The target is a bacterial nuclear transport factor 2 family protein.

Target sequence: MSTRCSELESIRQIIDLYIDGVRHGKVASLQQAFHPQASMFGWMGSNLFVTPIQGLYDYVASNPAPATSGEPTQFSITSIHVAGNSATVELAMDAYHAHDFYDCFQLLKIEDQWRIVSKLFHADPQTK

Starting binder: DLELDLSGFTASERAFARQIARFRQAKRNGGSDEELRALRTLAQFQMGFFPDDVIERVYRAVERAELRALQ

Backbone model:
Amino acid sequence: MSTRCSELESIRQIIDLYIDGVRHGKVASLQQAFHPQASMFGWMGSNLFVTPIQGLYDYVASNPAPATSGEPTQFSITSIHVAGNSATVELAMDAYHAHDFYDCFQLLKIEDQWRIVSKLFHADPQTK
Amino acid sequence: DLELDLSGFTASERAFARQIARFRQAKRNGGSDEELRALRTLAQFQMGFFPDDVIERVYRAVERAELRALQ
Repeated sequence: MSTRCSELESIRQIIDLYIDGVRHGKVASLQQAFHPQASMFGWMGSNLFVTPIQGLYDYVASNPAPATSGEPTQFSITSIHVAGNSATVELAMDAYHAHDFYDCFQLLKIEDQWRIVSKLFHADPQTK
Repeated sequence: DLELDLSGFTASERAFARQIARFRQAKRNGGSDEELRALRTLAQFQMGFFPDDVIERVYRAVERAELRALQ
């Protein structure tokens, strides 16, 4: 029998996999966090992106990871809301490839496992 | 195969240059629609991180390298 506290901890662990994947360039961590049919949507400045989650894996695999480059990328979970087998998480990511991201994740619990099914983001170039 | 002179670029700009070169080579080699779409999608995502002047510098570097490869 799951509790609210245990569900929140499980969801936090999924977000930690996302953070680890981005910080260290680990596609395997991202694949554990996301559902295979997940999608990513967002604005980067004036550029619109709508792509299957594979696009994130391809980017992470092909671009420098903050842990290697030394870029001071930081993450903060700003909210978690759970309703049954559905959840939303908001995450701030500062200084990722000279951009500040605000991510909104939607998650489902499927076969007793939480997975991210949607990443909605907004990113702006960092000001000097 | 393509020798890119990337000494004046950041790591992210280098990754973008390599992706542009990869896409252009696949297009010249008659890659499938699925392959070309995947390569283009990644290049477009990477391009979103850069202002126009950086994008132009990357394209020029790739074009210069492609011309050198024909010699």

All structures and binding changes here are computed predictions, not measurements.

## Mutant 1: Q46L

The binder's Gln46, on helix 2, rests against target Tyr59 and Asn63 and hydrogen-bonds to the latter. Would Q46L make the binder better?

Prediction: Probably not; it looks far worse, with no reliable binding arrangement. Leucine's side chain cannot hydrogen-bond, which may explain the loss.

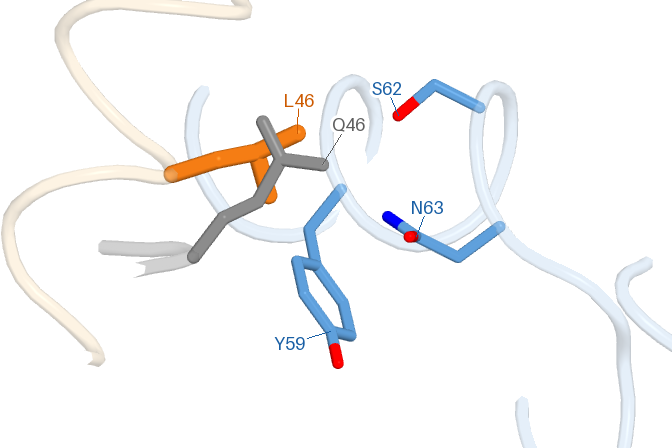
Q46L beside target Tyr59, Ser62 and Asn63, with the old side chain gray, the new one orange and target residues blue. Throughout, dashed lines are the polar contacts of just the one model drawn; the discussion ignores those that don't recur across predictions.

## Mutant 2: A11R

Binder Ala11, on helix 1, touches Pro64 in a target loop. Does A11R improve binding?

Prediction: No, a large regression is expected. The binder cannot be placed with confidence, perhaps because arginine is too bulky for this spot.

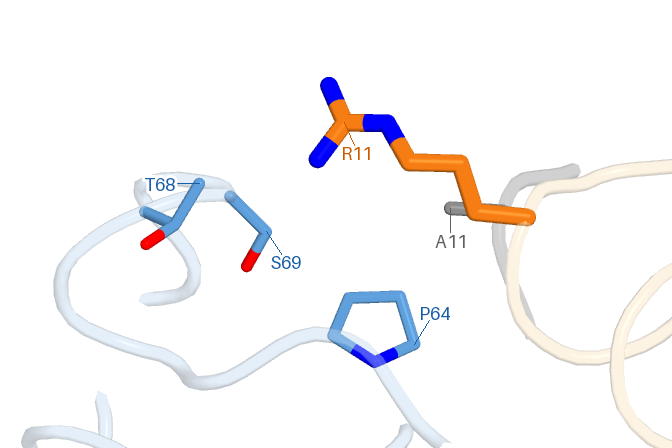
A11R near target Pro64, Thr68 and Ser69.

## Mutant 3: A11V/L42T/F49V

Binder Ala11 meets target Pro64, and binder Leu42 meets target Asp58 and Tyr59. Binder Phe49 sits among target Met44, Tyr59, Tyr96, His97, His99 and Phe101. True or false: A11V/L42T/F49V binds less tightly than the running best.

Prediction: True; modelled binding is far weaker, and no convincing complex forms. Removing a ring from that aromatic pocket is a plausible cause, though the mutations are not separated.

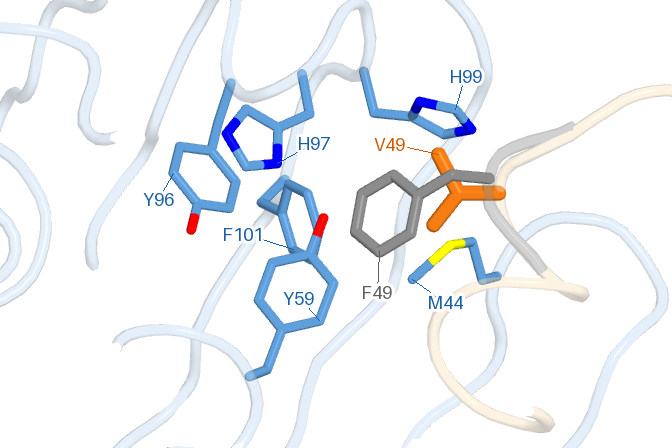
F49V laid onto the earlier pose, among target Met44, Tyr59, Tyr96, His97, His99 and Phe101.

## Mutant 4: F45L

Binder Phe45 lies against target Met40, Met44, Phe49 and Tyr59. Would F45L make the binder better?

Prediction: Probably not; it looks much worse, and its placement is uncertain. This design may depend on the larger ring to cover that hydrophobic patch.

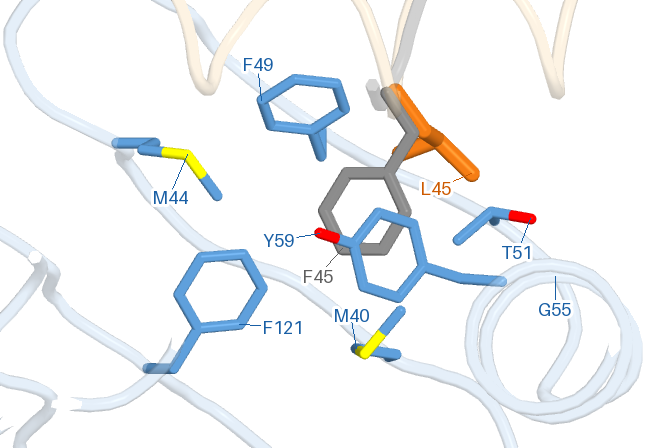
F45L laid onto the earlier pose, with target residues including Met40, Met44, Phe49 and Tyr59.

## Mutant 5: A15L/G48S/F49Y

Binder Ala15 touches target Asn63, binder Gly48 grazes target Met44, Asn47, Phe49 and His99, and binder Phe49 occupies the aromatic pocket. Is A15L/G48S/F49Y an improvement?

Prediction: No, a large computed regression, without a dependable pose. All three residues grow, so crowding is possible, but none can be singled out.

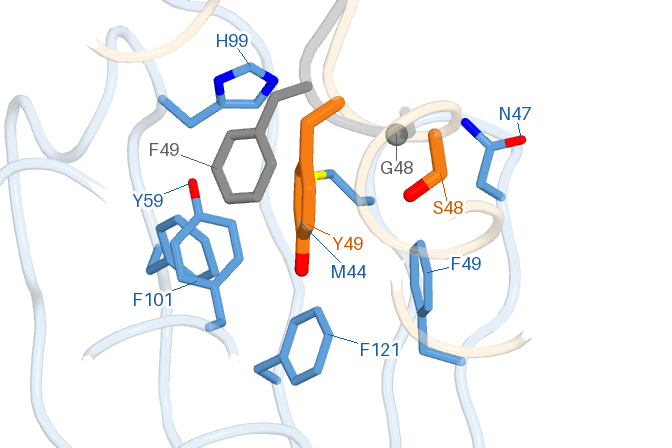
F49Y and G48S laid onto the earlier pose, near target Met44, Asn47, Phe49, Tyr59 and His99.

## Mutant 6: S12H

Binder Ser12, on helix 1, only brushes target Asn63, Pro64 and His97. True or false: S12H binds less tightly than the running best.

Prediction: False; it is predicted to bind far more tightly. His12 hydrogen-bonds to target Tyr59 and settles against target Pro64 and His97. Its polar ring probably spans a gap that serine cannot. This mutant becomes the running best.

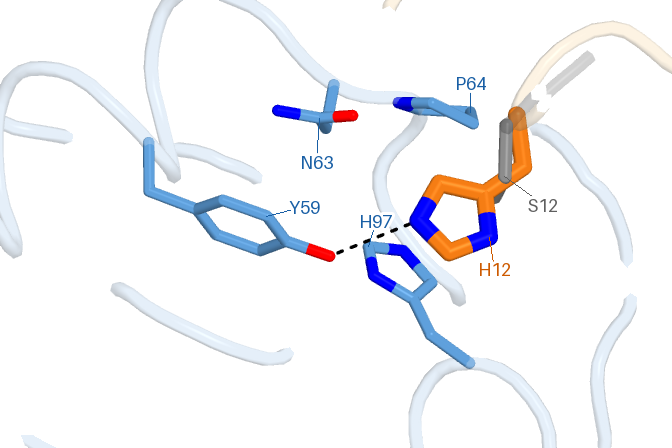
S12H with target Tyr59, Asn63, Pro64 and His97.

## Mutant 7: F45L

With His12 in place, binder Phe45 still covers target Met40, Met44, Phe49 and Tyr59. Would F45L make this binder better?

Prediction: Probably not; it looks far worse. The binder shifts, leaving Leu45 in faint contact with target Leu8, Arg12 and Ile80. The ring seems to help hold this design at its site.

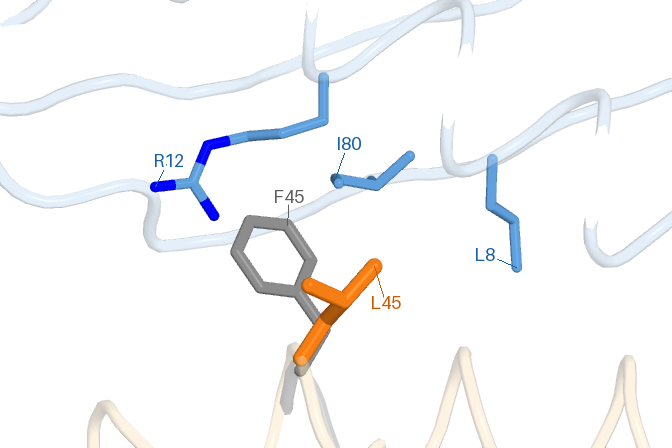
F45L with the old binder laid onto the new pose, near target Leu8, Arg12 and Ile80.

## Mutant 8: F49N

Binder Phe49 now contacts target Met44, Tyr59, His97, His99 and Phe101. Does F49N improve binding?

Prediction: No, predicted binding falls sharply, and no trustworthy arrangement emerges. Small, polar asparagine probably cannot replace a ring's broad contact with these mostly aromatic neighbours.

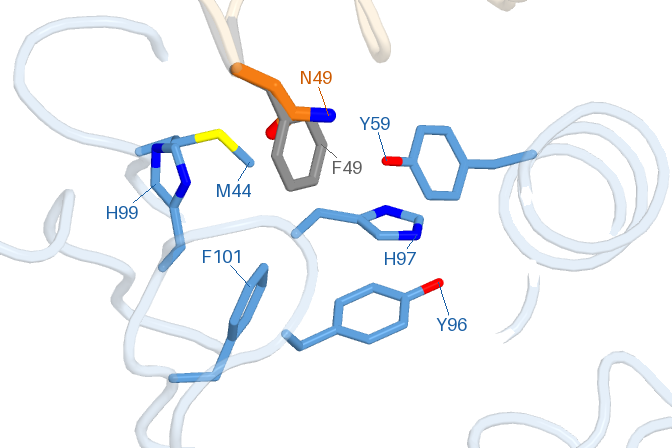
F49N laid onto the earlier pose, among target Met44, Tyr59, Tyr96, His97, His99 and Phe101.

## Mutant 9: H12K

Binder His12 hydrogen-bonds to target Tyr59 and leans on target Pro64 and His97. True or false: H12K binds less tightly than the running best.

Prediction: True; computed binding is much weaker. Lys12 touches target His97 and hydrogen-bonds to its backbone, while binder Phe49 gains target Tyr96. These contacts apparently cannot replace histidine's fit against target Tyr59 and Pro64.

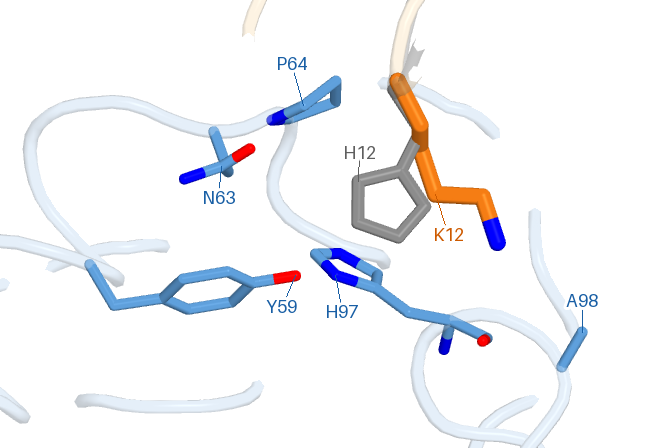
H12K with target Tyr59, Asn63, Pro64, His97 and Ala98.

## Mutant 10: A15L

Binder Ala15, on helix 1, sits against target Asn63. Would A15L alone make the binder better?

Prediction: Probably not; it looks far worse. Leu15 meets target Pro64 instead, binder His12 gains a hydrogen bond to target Asn63, and binder Phe49 reaches target Tyr96. These contacts do not explain the decline.

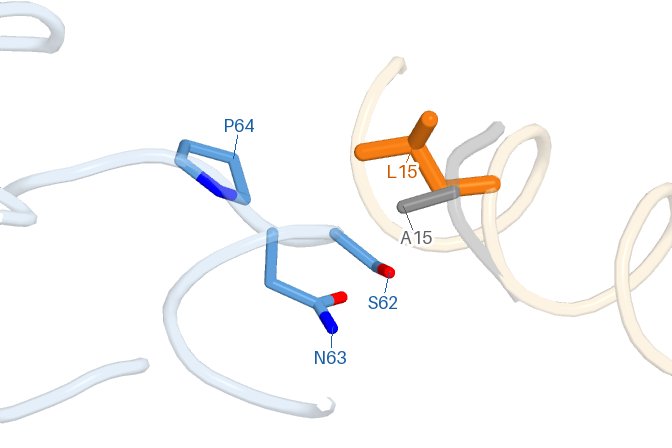
A15L beside target Ser62, Asn63 and Pro64.

## Mutant 11: A11S

In the running best, binder Ala11 only skims target Pro64. Does A11S improve binding?

Prediction: No; modelled binding is about the same, so alanine stays. Serine touches that proline just as lightly, and its hydroxyl seems to add nothing at this edge of the interface.

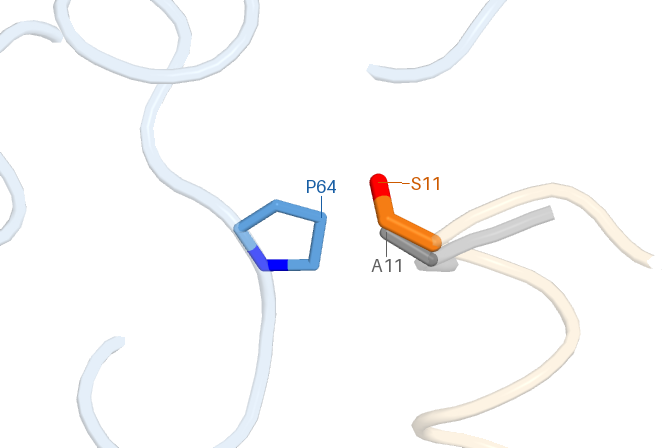
A11S beside target Pro64.

## Mutant 12: Q44L

Binder Gln44, on helix 2, makes glancing contact with target Phe49. True or false: Q44L binds less tightly than the running best.

Prediction: False; tighter binding is expected. Leu44 lies against target Asn47 and Phe49, with a backbone hydrogen bond to that asparagine. Binder Thr41 also gains target Phe49, and binder Phe45 gains target Phe121. Nonpolar leucine likely suits the aromatic surface better than glutamine does. Q44L joins S12H in the running best.

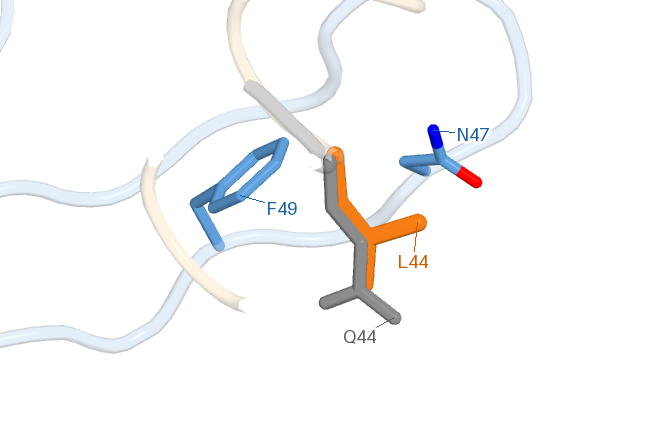
Q44L with target Asn47 and Phe49.

## Mutant 13: A11P/A38R/F45L

Binder Ala11 grazes target Pro64, binder Ala38 has no lasting target contact, and binder Phe45 covers target Met40, Met44, Phe49, Tyr59 and Phe121. Would A11P/A38R/F45L make the binder better?

Prediction: Probably, yes, and all three mutations are carried forward. Arg38 touches target Gln54 and forms a salt bridge with target Asp58. Leu45 keeps target Met44, Phe49 and Tyr59, Pro11 just brushes target Pro64, and binder His12 adds target Asn63. The salt bridge, or the earlier Q44L, may make the smaller residue at 45 tolerable, but no single mutation can be credited.

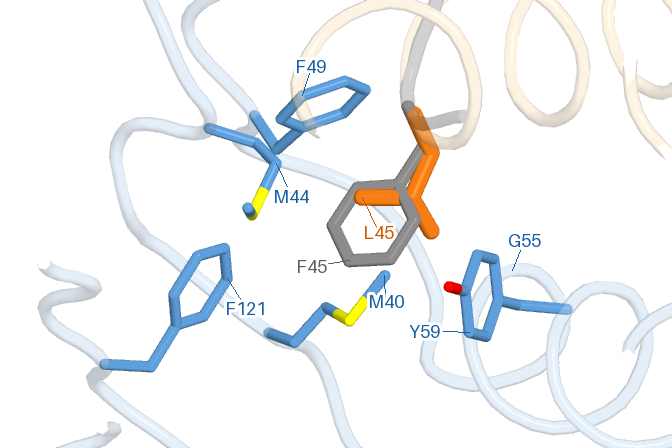
F45L among target Met40, Met44, Phe49, Gly55, Tyr59 and Phe121.

## Mutant 14: H12N/L42R/Q46L

Binder His12 and Gln46 hydrogen-bond to target Tyr59 and Asn63 respectively, and binder Leu42 rests on target Asp58 and Tyr59. Is H12N/L42R/Q46L an improvement?

Prediction: No, a large predicted regression, with no credible placement. Q46L already fares poorly alone in the starting binder, so its lost hydrogen bond may contribute. The other mutations' effects remain unknown.

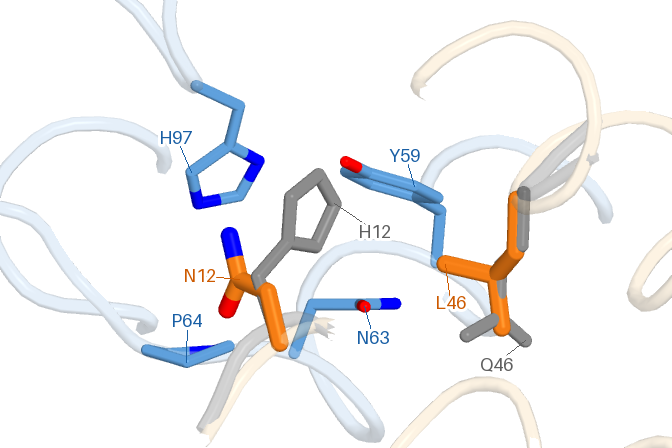
H12N and Q46L laid onto the earlier pose, with target Tyr59, Asn63, Pro64 and His97.

## Mutant 15: F49L

Binder Phe49 nestles among target Met44, Tyr59, His97, His99 and Phe101. True or false: F49L binds less tightly than the running best.

Prediction: True; modelled binding is far weaker. Leu49 keeps target Met44, Tyr59 and His99 but loses His97 and Phe101. Binder Leu44 stops packing against target Asn47, and binder Leu45 trades target Met44 and Tyr59 for Met40. Hydrophobicity alone seems insufficient in a pocket suited to a flat ring.

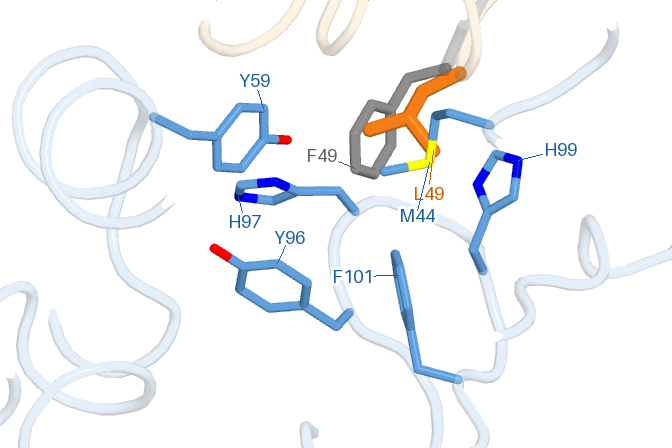
F49L among target Met44, Tyr59, Tyr96, His97, His99 and Phe101.

## Mutant 16: L42N/L44V/F49A

Binder Leu42 contacts target Asp58 and Tyr59, binder Leu44 contacts target Asn47 and Phe49, and binder Phe49 fills the aromatic pocket. Would L42N/L44V/F49A make the binder better?

Prediction: Probably not; it looks much worse, and the complex is poorly defined. Each mutation removes nonpolar surface from helix 2, which likely weakens packing, though their shares are unclear.

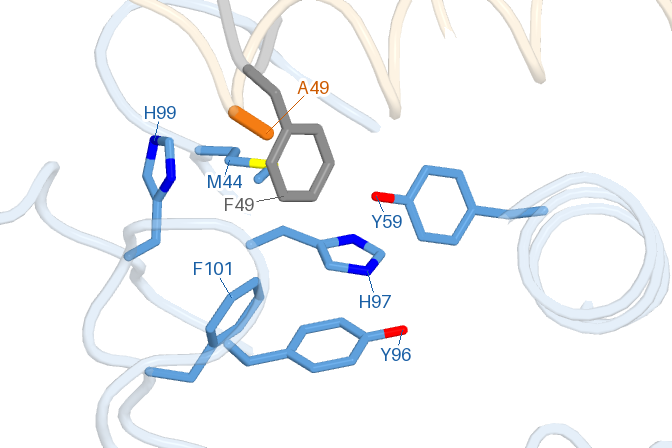
F49A among target Met44, Tyr59, Tyr96, His97, His99 and Phe101.

## What the target wants

The best design overall is mutant 13, which carries A11P/S12H/A38R/Q44L/F45L. It has a confidently modelled interface and is predicted to bind far better than the starting binder.

Final binder: DLELDLSGFTPHERAFARQIARFRQAKRNGGSDEELRRLRTLALLQMGFFPDDVIERVYRAVERAELRALQ

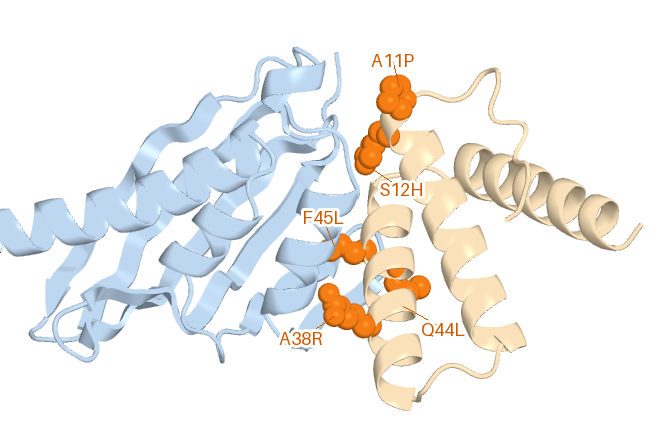
The whole final complex, with the target pale blue, the binder pale orange and side chains that differ from the start as orange spheres.

On binder helix 2, the predictions favor phenylalanine at 49 for the target's aromatic pocket, glutamine at 46 to hydrogen-bond with target Asn63, and leucine at 44 against target Asn47 and Phe49. Binder Thr41, Leu42 and a hydrophobic residue at 45 extend the packing over target Phe49 and Tyr59, although 41 is never varied and 42 never alone. Arginine at 38 pairs with target Asp58, but its benefit is not isolated.

On binder helix 1, they favor histidine at 12, hydrogen-bonded to target Tyr59, and a small alanine at 15. Position 11 accepts alanine or serine and, in combination, proline.

The predictions argue against arginine at 11, lysine at 12, leucine at 15 or 46, and losing the ring at 49. Leucine at 45 calls for caution: it fares far worse as a lone mutation and is tolerated only alongside the best design's other changes.